A helix lying across this site on a bacterial TPR repeat-containing protein has to suit several kinds of chemistry at once. The target offers valines at one end, charged and amide side chains in the middle, and tryptophans at the other end. The binder is a 68-residue miniprotein whose second helix spans that surface, while its first helix reaches a glutamate at the edge.

Target sequence: MAISYQFLGNTHSNLGNLQQALAFFEQFNELEKELYADFPQNVVFKNGLAVSYERLGQTHRDLGNLPQALTFFEDETKLFEELYADYPQNVSFKNSLALSYQWLGWFHEEKLQNQEKAQECYRASQALLIELVESFPAYVEFKKNLEWVNERLGSGAA

Starting binder: MSKKEKKVKKLIKKYGKKFKKLIKKYSKKFKKAAGDPKKFLEVAQSFTLALNAFSSQFSMDLFKIKTS

The two are predicted to dock like this:
Amino acid sequence: MAISYQFLGNTHSNLGNLQQALAFFEQFNELEKELYADFPQNVVFKNGLAVSYERLGQTHRDLGNLPQALTFFEDETKLFEELYADYPQNVSFKNSLALSYQWLGWFHEEKLQNQEKAQECYRASQALLIELVESFPAYVEFKKNLEWVNERLGSGAA
Amino acid sequence: MSKKEKKVKKLIKKYGKKFKKLIKKYSKKFKKAAGDPKKFLEVAQSFTLALNAFSSQFSMDLFKIKTS
């Protein structure tokens, strides 16, 4: 059921139906909260909860709800930090944490005009992506993500 | 067609191929786990994690095109 809510939310978001997307992402989040509360050792539910916060952050950002978007991006990052700390060999959690720092960093830079926080987030993402590229040089997505964050760090340094 | 529209179209094609590969991989895993409820659950959990990662990476790549 949680996957269905996520899929419907994603579809509405891609169509520009932000209020409908928000409603589905709220249902996604509520279900993942319940599952994680009932089964706090289940990494699949913890991961799903983090993804639901990612979707809520993106949707609230696009709706202009800046305080709510910030809270959700912070909640996402906290959960991926925990997942990565508990499972440091999990490539997917490492990449998800790197992406969550990109969401949060961009938000600080472009919506909150907080260059110091943005740089901190981008540097955290960069450190993870350097390791991912070194470990998996054939996965072009890691290199592309690293190039993107390097550009953000370079622009901010000027 | 604009430069951004071309990039989005290319991205959709790329992720379409990735999705087909993901489904093929997990179809094989579910088939091998048939008749073993414990293995079936493990495959389903792995599949859910993979779908979440796929969706998040696609969302980020799309966002980067739209905001470039």

Nothing here is measured: the structures and effects on binding are computed, and are best read as plausible estimates. Each mutant is made from the baseline, the best design so far, and compared with it. Residues belong to the binder unless marked as the target's.

The first mutant is S56E+F63Q. S56 hydrogen-bonds to target E54, and F63 rests against target R61, W103 and W106. Predicted affinity falls sharply, and the binder has no reliable placement. A glutamate facing a glutamate and the loss of an aromatic ring are both plausible causes.

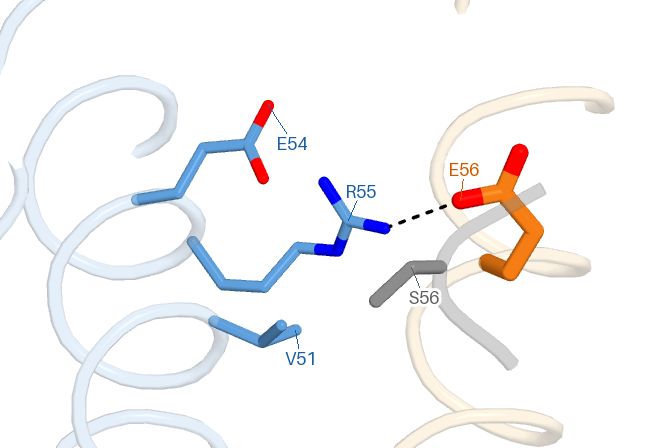
S56E beside target V51, E54 and R55, with the old side chain gray, the new one orange and target residues blue. Each close-up shows one of several predicted models, with close polar atoms joined by dashes; a bond that most other predictions lack is treated as absent in the text.

In T48E+S55K+K64E, the threonine being replaced touches target V44, the serine bonds to target R55, and the lysine lies on target W148 while bonding to target Q102 and N145. The combination is predicted to impair binding severely. No dependable complex emerges, so repulsion between K55 and the arginine is only one possibility.

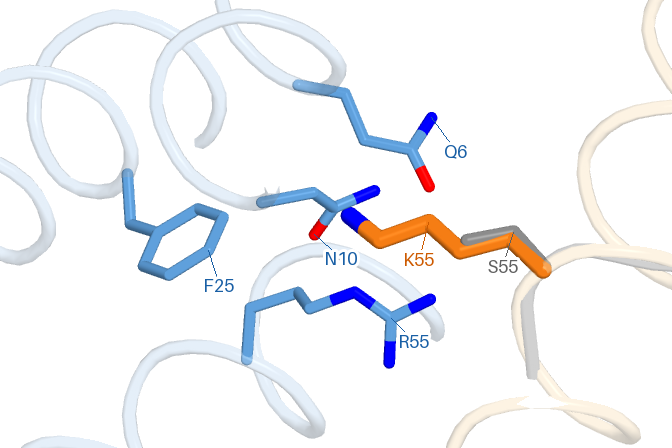
S55K, laid onto the earlier design's pose, with target Q6, N10, F25 and R55.

L49I+N52D+S55T alters L49, which touches target V44 and N47, and N52, which bonds to target Q6 and N47, along with the serine at target R55. Predicted affinity is essentially unchanged, and the baseline stays. I49 meets target N47 and F93, D52 keeps the bond to target N47, and T55 only grazes the arginine. This stretch seems to tolerate similar shapes.

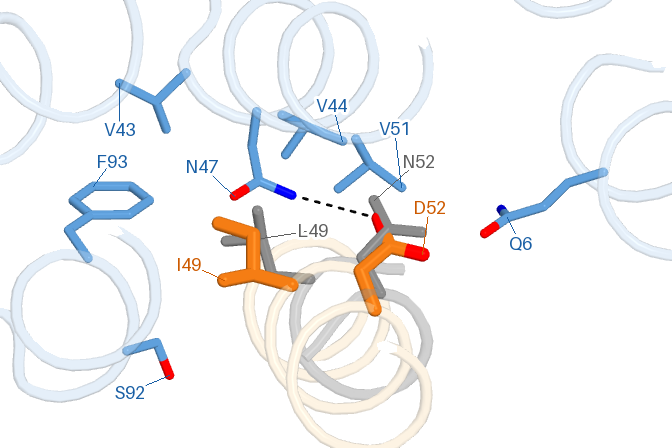
L49I and N52D with target Q6, V44, N47, V51 and F93.

T67I changes a residue that just brushes target W106. Predicted affinity rises sharply, making this the new baseline. I67 now sits against the tryptophan, probably because trading a hydroxyl for more hydrocarbon covers the ring better. The gain comes even though K64 loses its bond to target N145.

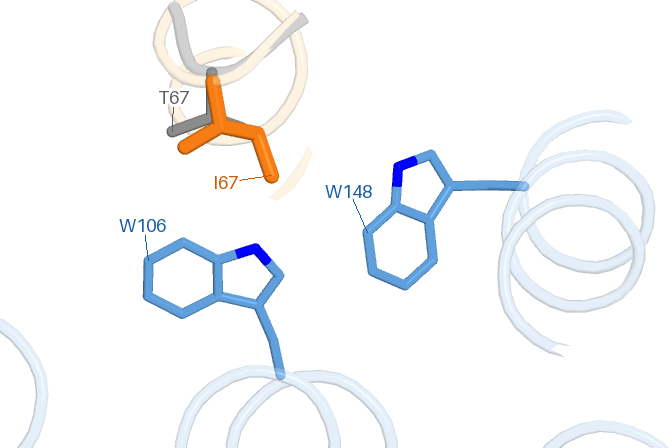
T67I with target W106 and W148.

Next is I12K+Q45L+T48K. I12 has no lasting contact with the target, while Q45 and T48 both touch target V44. The mutant is predicted to improve binding, and all three changes carry forward. L45 and K48 each reach target V44 and F45, and K48 forms a salt bridge with target E32. Either nonpolar coverage or charge pairing could help; K12 stays out of the interface.

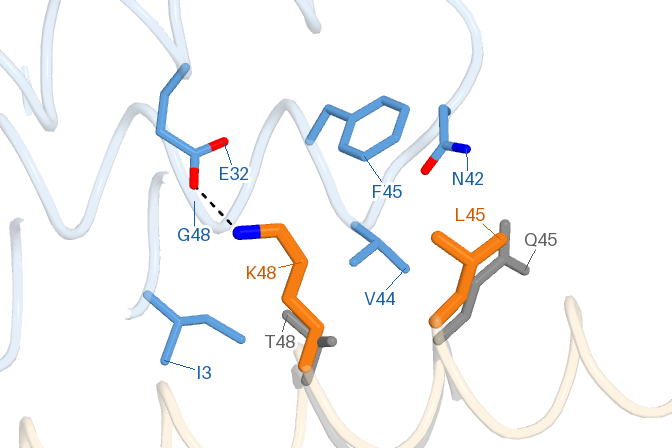
T48K and Q45L with target E32, V44 and F45.

L49N+S55D+Q57S replaces the leucine on target V44 and N47, the serine bonded to target R55, and a glutamine that bonds to target N95 and touches target L99. Predicted affinity decreases greatly, leaving no trustworthy pose. Lost packing at 49 or lost reach at 57 might be responsible.

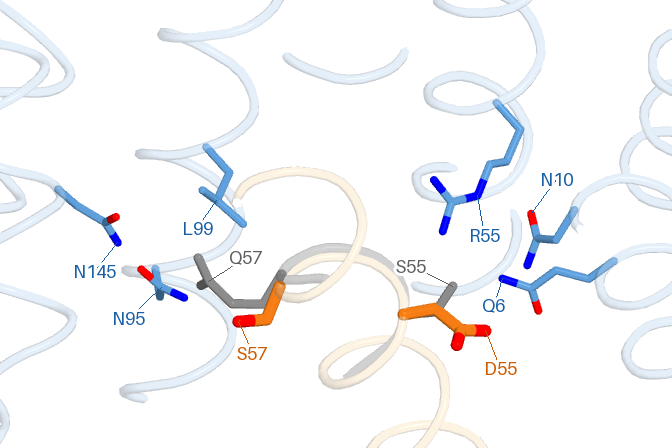
S55D and Q57S, laid onto the earlier design's pose, with target R55, N95 and L99.

With L45T+K64S, the affected contacts are those of L45 with target V44 and F45, and of K64 with target Q102, N145 and W148. Predicted affinity falls steeply. T45 retains only the valine, S64 hydrogen-bonds to the tryptophan instead of lying against it, and K48 loses its salt bridge. New salt bridges elsewhere apparently cannot make up for these losses.

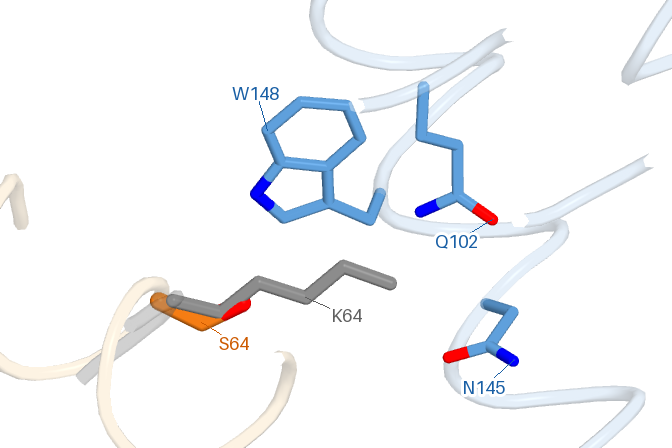
K64S with target Q102, N145 and W148.

K14N+K48E+K64T exchanges three lysines: K14 pairs with target E141, K48 pairs with target E32, and K64 spans target Q102, N145 and W148. Predicted affinity decreases. N14 loses touch with the target, E48 puts negative charge near target E32, and T64 keeps the tryptophan contact without the hydrogen bonds. Poorer charge matching is a likely contributor.

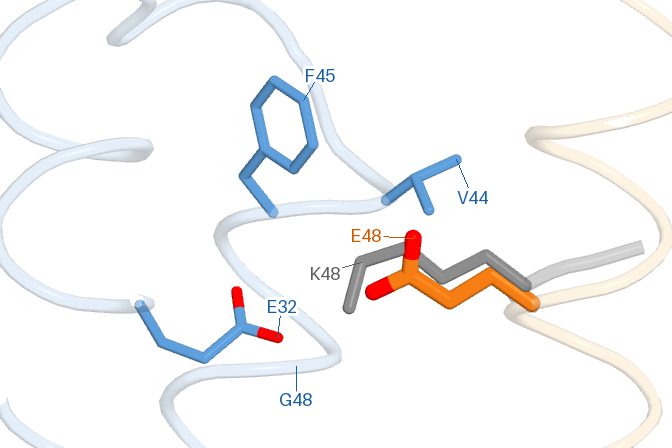
K48E with target E32, V44, F45 and G48.

In L62A+F63W, the leucine starts out skimming target N14, and the phenylalanine sits among target R61, W103 and W106. The pair is predicted to impair binding. W63 keeps those partners and adds target W148, but A62 makes no steady contact, and Q57 and M60 lose some packing. The larger ring may displace its neighbors, or the leucine may matter more than its light contact suggests.

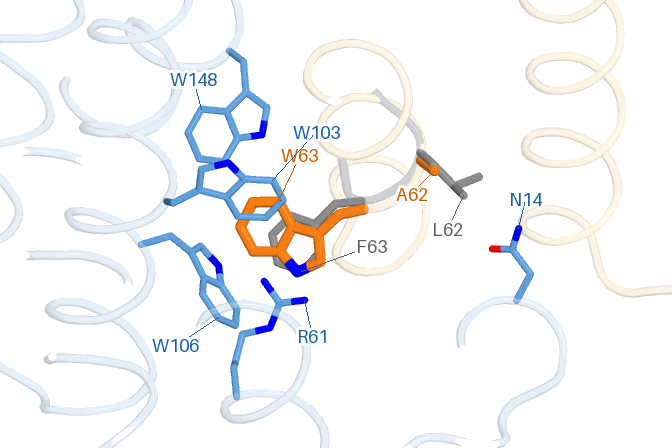
F63W and L62A with target N14, R61, W103, W106 and W148.

N52H+S55D+K64V changes the residues facing target N47 and V51, target R55, and target Q102, N145 and W148, respectively. Predicted affinity holds about level, so the changes are not kept. H52 preserves the asparagine's contacts, while D55 forms a salt bridge with the arginine and bonds to target Q6 and N10. V64 keeps only the tryptophan contact, hinting that the lysine's hydrogen bonds are dispensable or compensated.

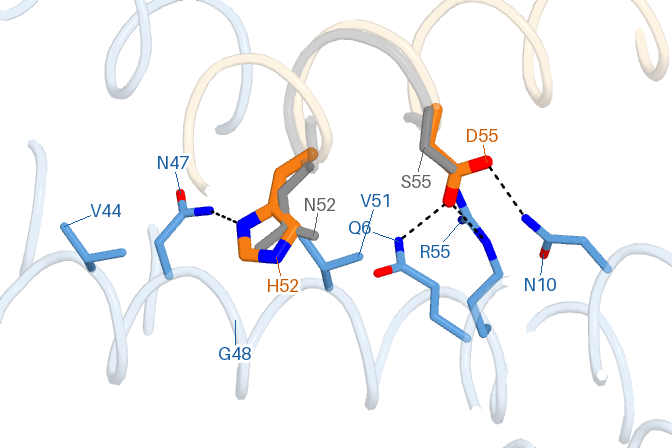
N52H and S55D with target Q6, N10, N47, V51 and R55.

L45V+N52Q+M60V involves L45 on target V44 and F45, N52 at target N47 and V51, and M60, which nestles against target L99, Q102 and W103. A large fall in predicted affinity follows, with no convincing bound arrangement. Valine has less reach and suits helices less well than leucine or methionine, which may matter, though the longer amide at 52 could also fit badly.

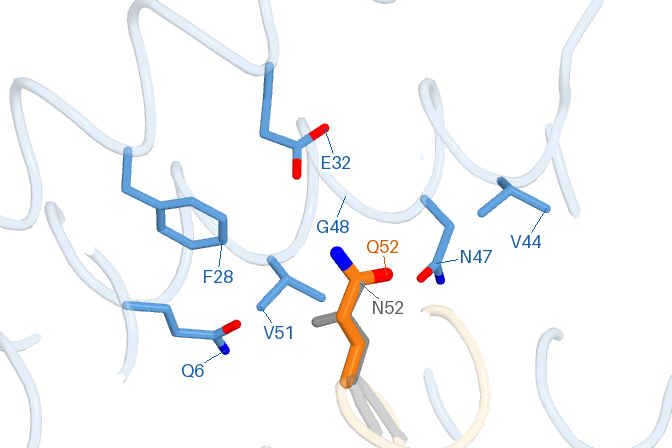
N52Q, laid onto the earlier design's pose, with target Q6, N47 and V51.

K14Y+K48I replaces the lysines that form salt bridges with target E141 and E32. Predicted affinity increases, and the mutant becomes the baseline. Y14 both lies against target E141 and hydrogen-bonds to it, while I48 contacts target I3 and V44. Elsewhere, N52 regains its bond to target Q6 and K66 pairs with target D62. Exposed salt bridges compete with water, so close packing may be worth more here, although neither change is tested alone.

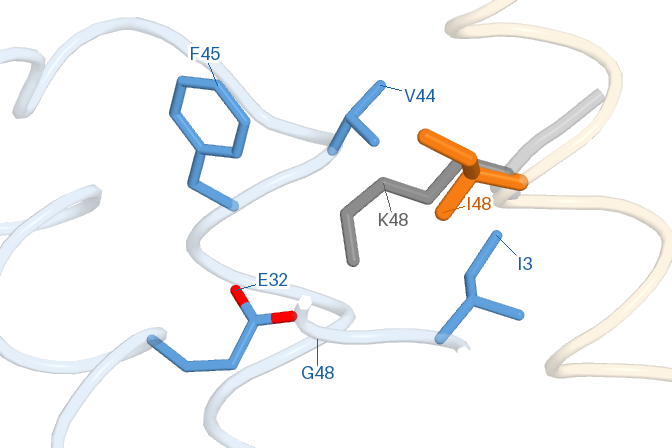
K48I with target I3, E32, V44 and F45.

In K18Y+S55E+M60L, the original residues supply a salt bridge to target E141, a hydrogen bond to target R55, and packing against target L99, Q102 and W103. Predicted affinity falls a long way. Y18 has no steady partner, although E55 pairs with the arginine and L60 keeps the methionine's neighbors. The cost may lie in the missing bridge at 18, or in the bonds that Q57 and S59 lose to target N95 and Q58.

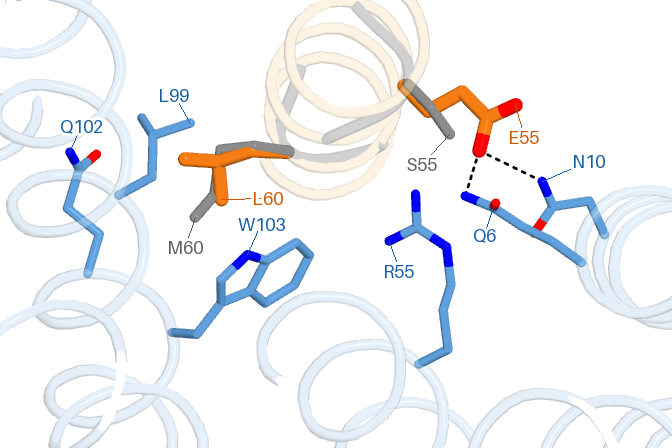
M60L and S55E with target Q6, N10, R55, L99, Q102 and W103.

A53L enlarges a residue in glancing contact with target S92. This change is predicted to impair binding. L53 only skims target S92, N95 and S96, and Q57 loses its bond to target N95. The leucine seems to disturb a polar patch without finding a nonpolar surface to cover.

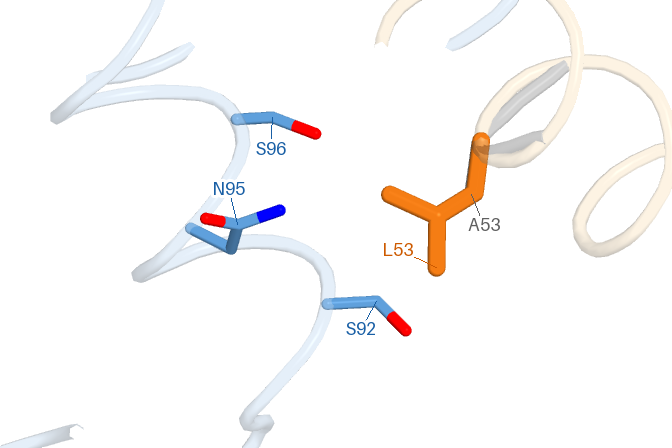
A53L with target S92, N95 and S96.

S59K+K64L swaps out a serine bonded to target Q58 and the lysine that bonds to target Q102 and lies on target W148. Predicted affinity hardly moves, and the baseline stands. K59 bonds to target N10 but sits against the like-charged target R55. L64 keeps the tryptophan contact, which I67 now shares, again suggesting that hydrocarbon can serve at 64.

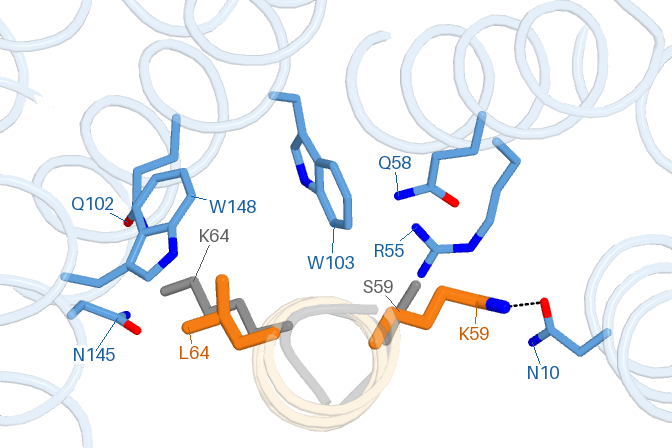
S59K and K64L with target N10, R55, Q58, Q102 and W148.

K64N changes only that lysine, with its contacts to target Q102 and W148. Predicted affinity decreases sharply. N64 touches and hydrogen-bonds to the tryptophan, but the bond to target Q102 goes, as does that between Q57 and target N95. Since the valine and leucine mutants also lack the bond to target Q102, the likelier problem is that a short polar group covers the ring poorly.

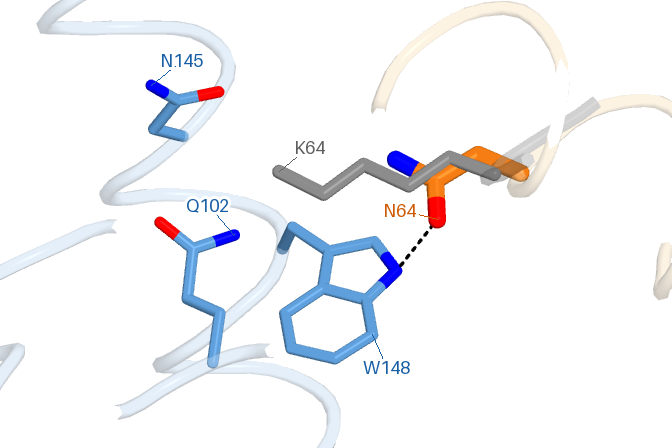
K64N with target Q102, N145 and W148.

The best design overall is I12K+K14Y+Q45L+T48I+T67I, with a confidently modelled interface and a predicted affinity far above that of the start.

Final binder: MSKKEKKVKKLKKYYGKKFKKLIKKYSKKFKKAAGDPKKFLEVALSFILALNAFSSQFSMDLFKIKIS

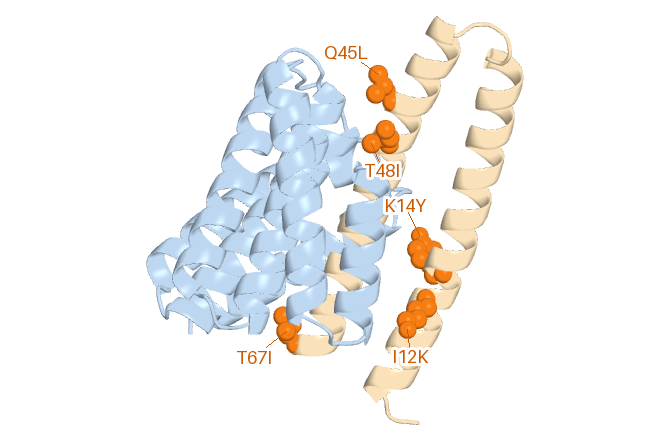
The final complex, with the target pale blue, the binder pale orange and side chains that differ from the start as orange spheres.

The predictions favor nonpolar contact at both ends of the second helix. The clearest case is isoleucine at 67 against target W106, alongside the retained M60 and F63 around target W103. Position 64 appears to need hydrocarbon against target W148, from lysine's long chain or, in combined mutants, leucine or valine. At the other end, L45, I48 and L49 cover target V44, while Y14 and K18 on the first helix engage target E141.

In the middle, the predictions favor keeping modest polar side chains: N52, S55, S56, Q57 and S59 bond to target N47, R55, E54, N95 and Q58, respectively. They argue against short polar residues at 64 and leucine at 53. Less certainly, because those changes come in combinations, they also disfavor acids facing target E32 or E54, shorter side chains at 45 and 60, and replacing F63 or K18.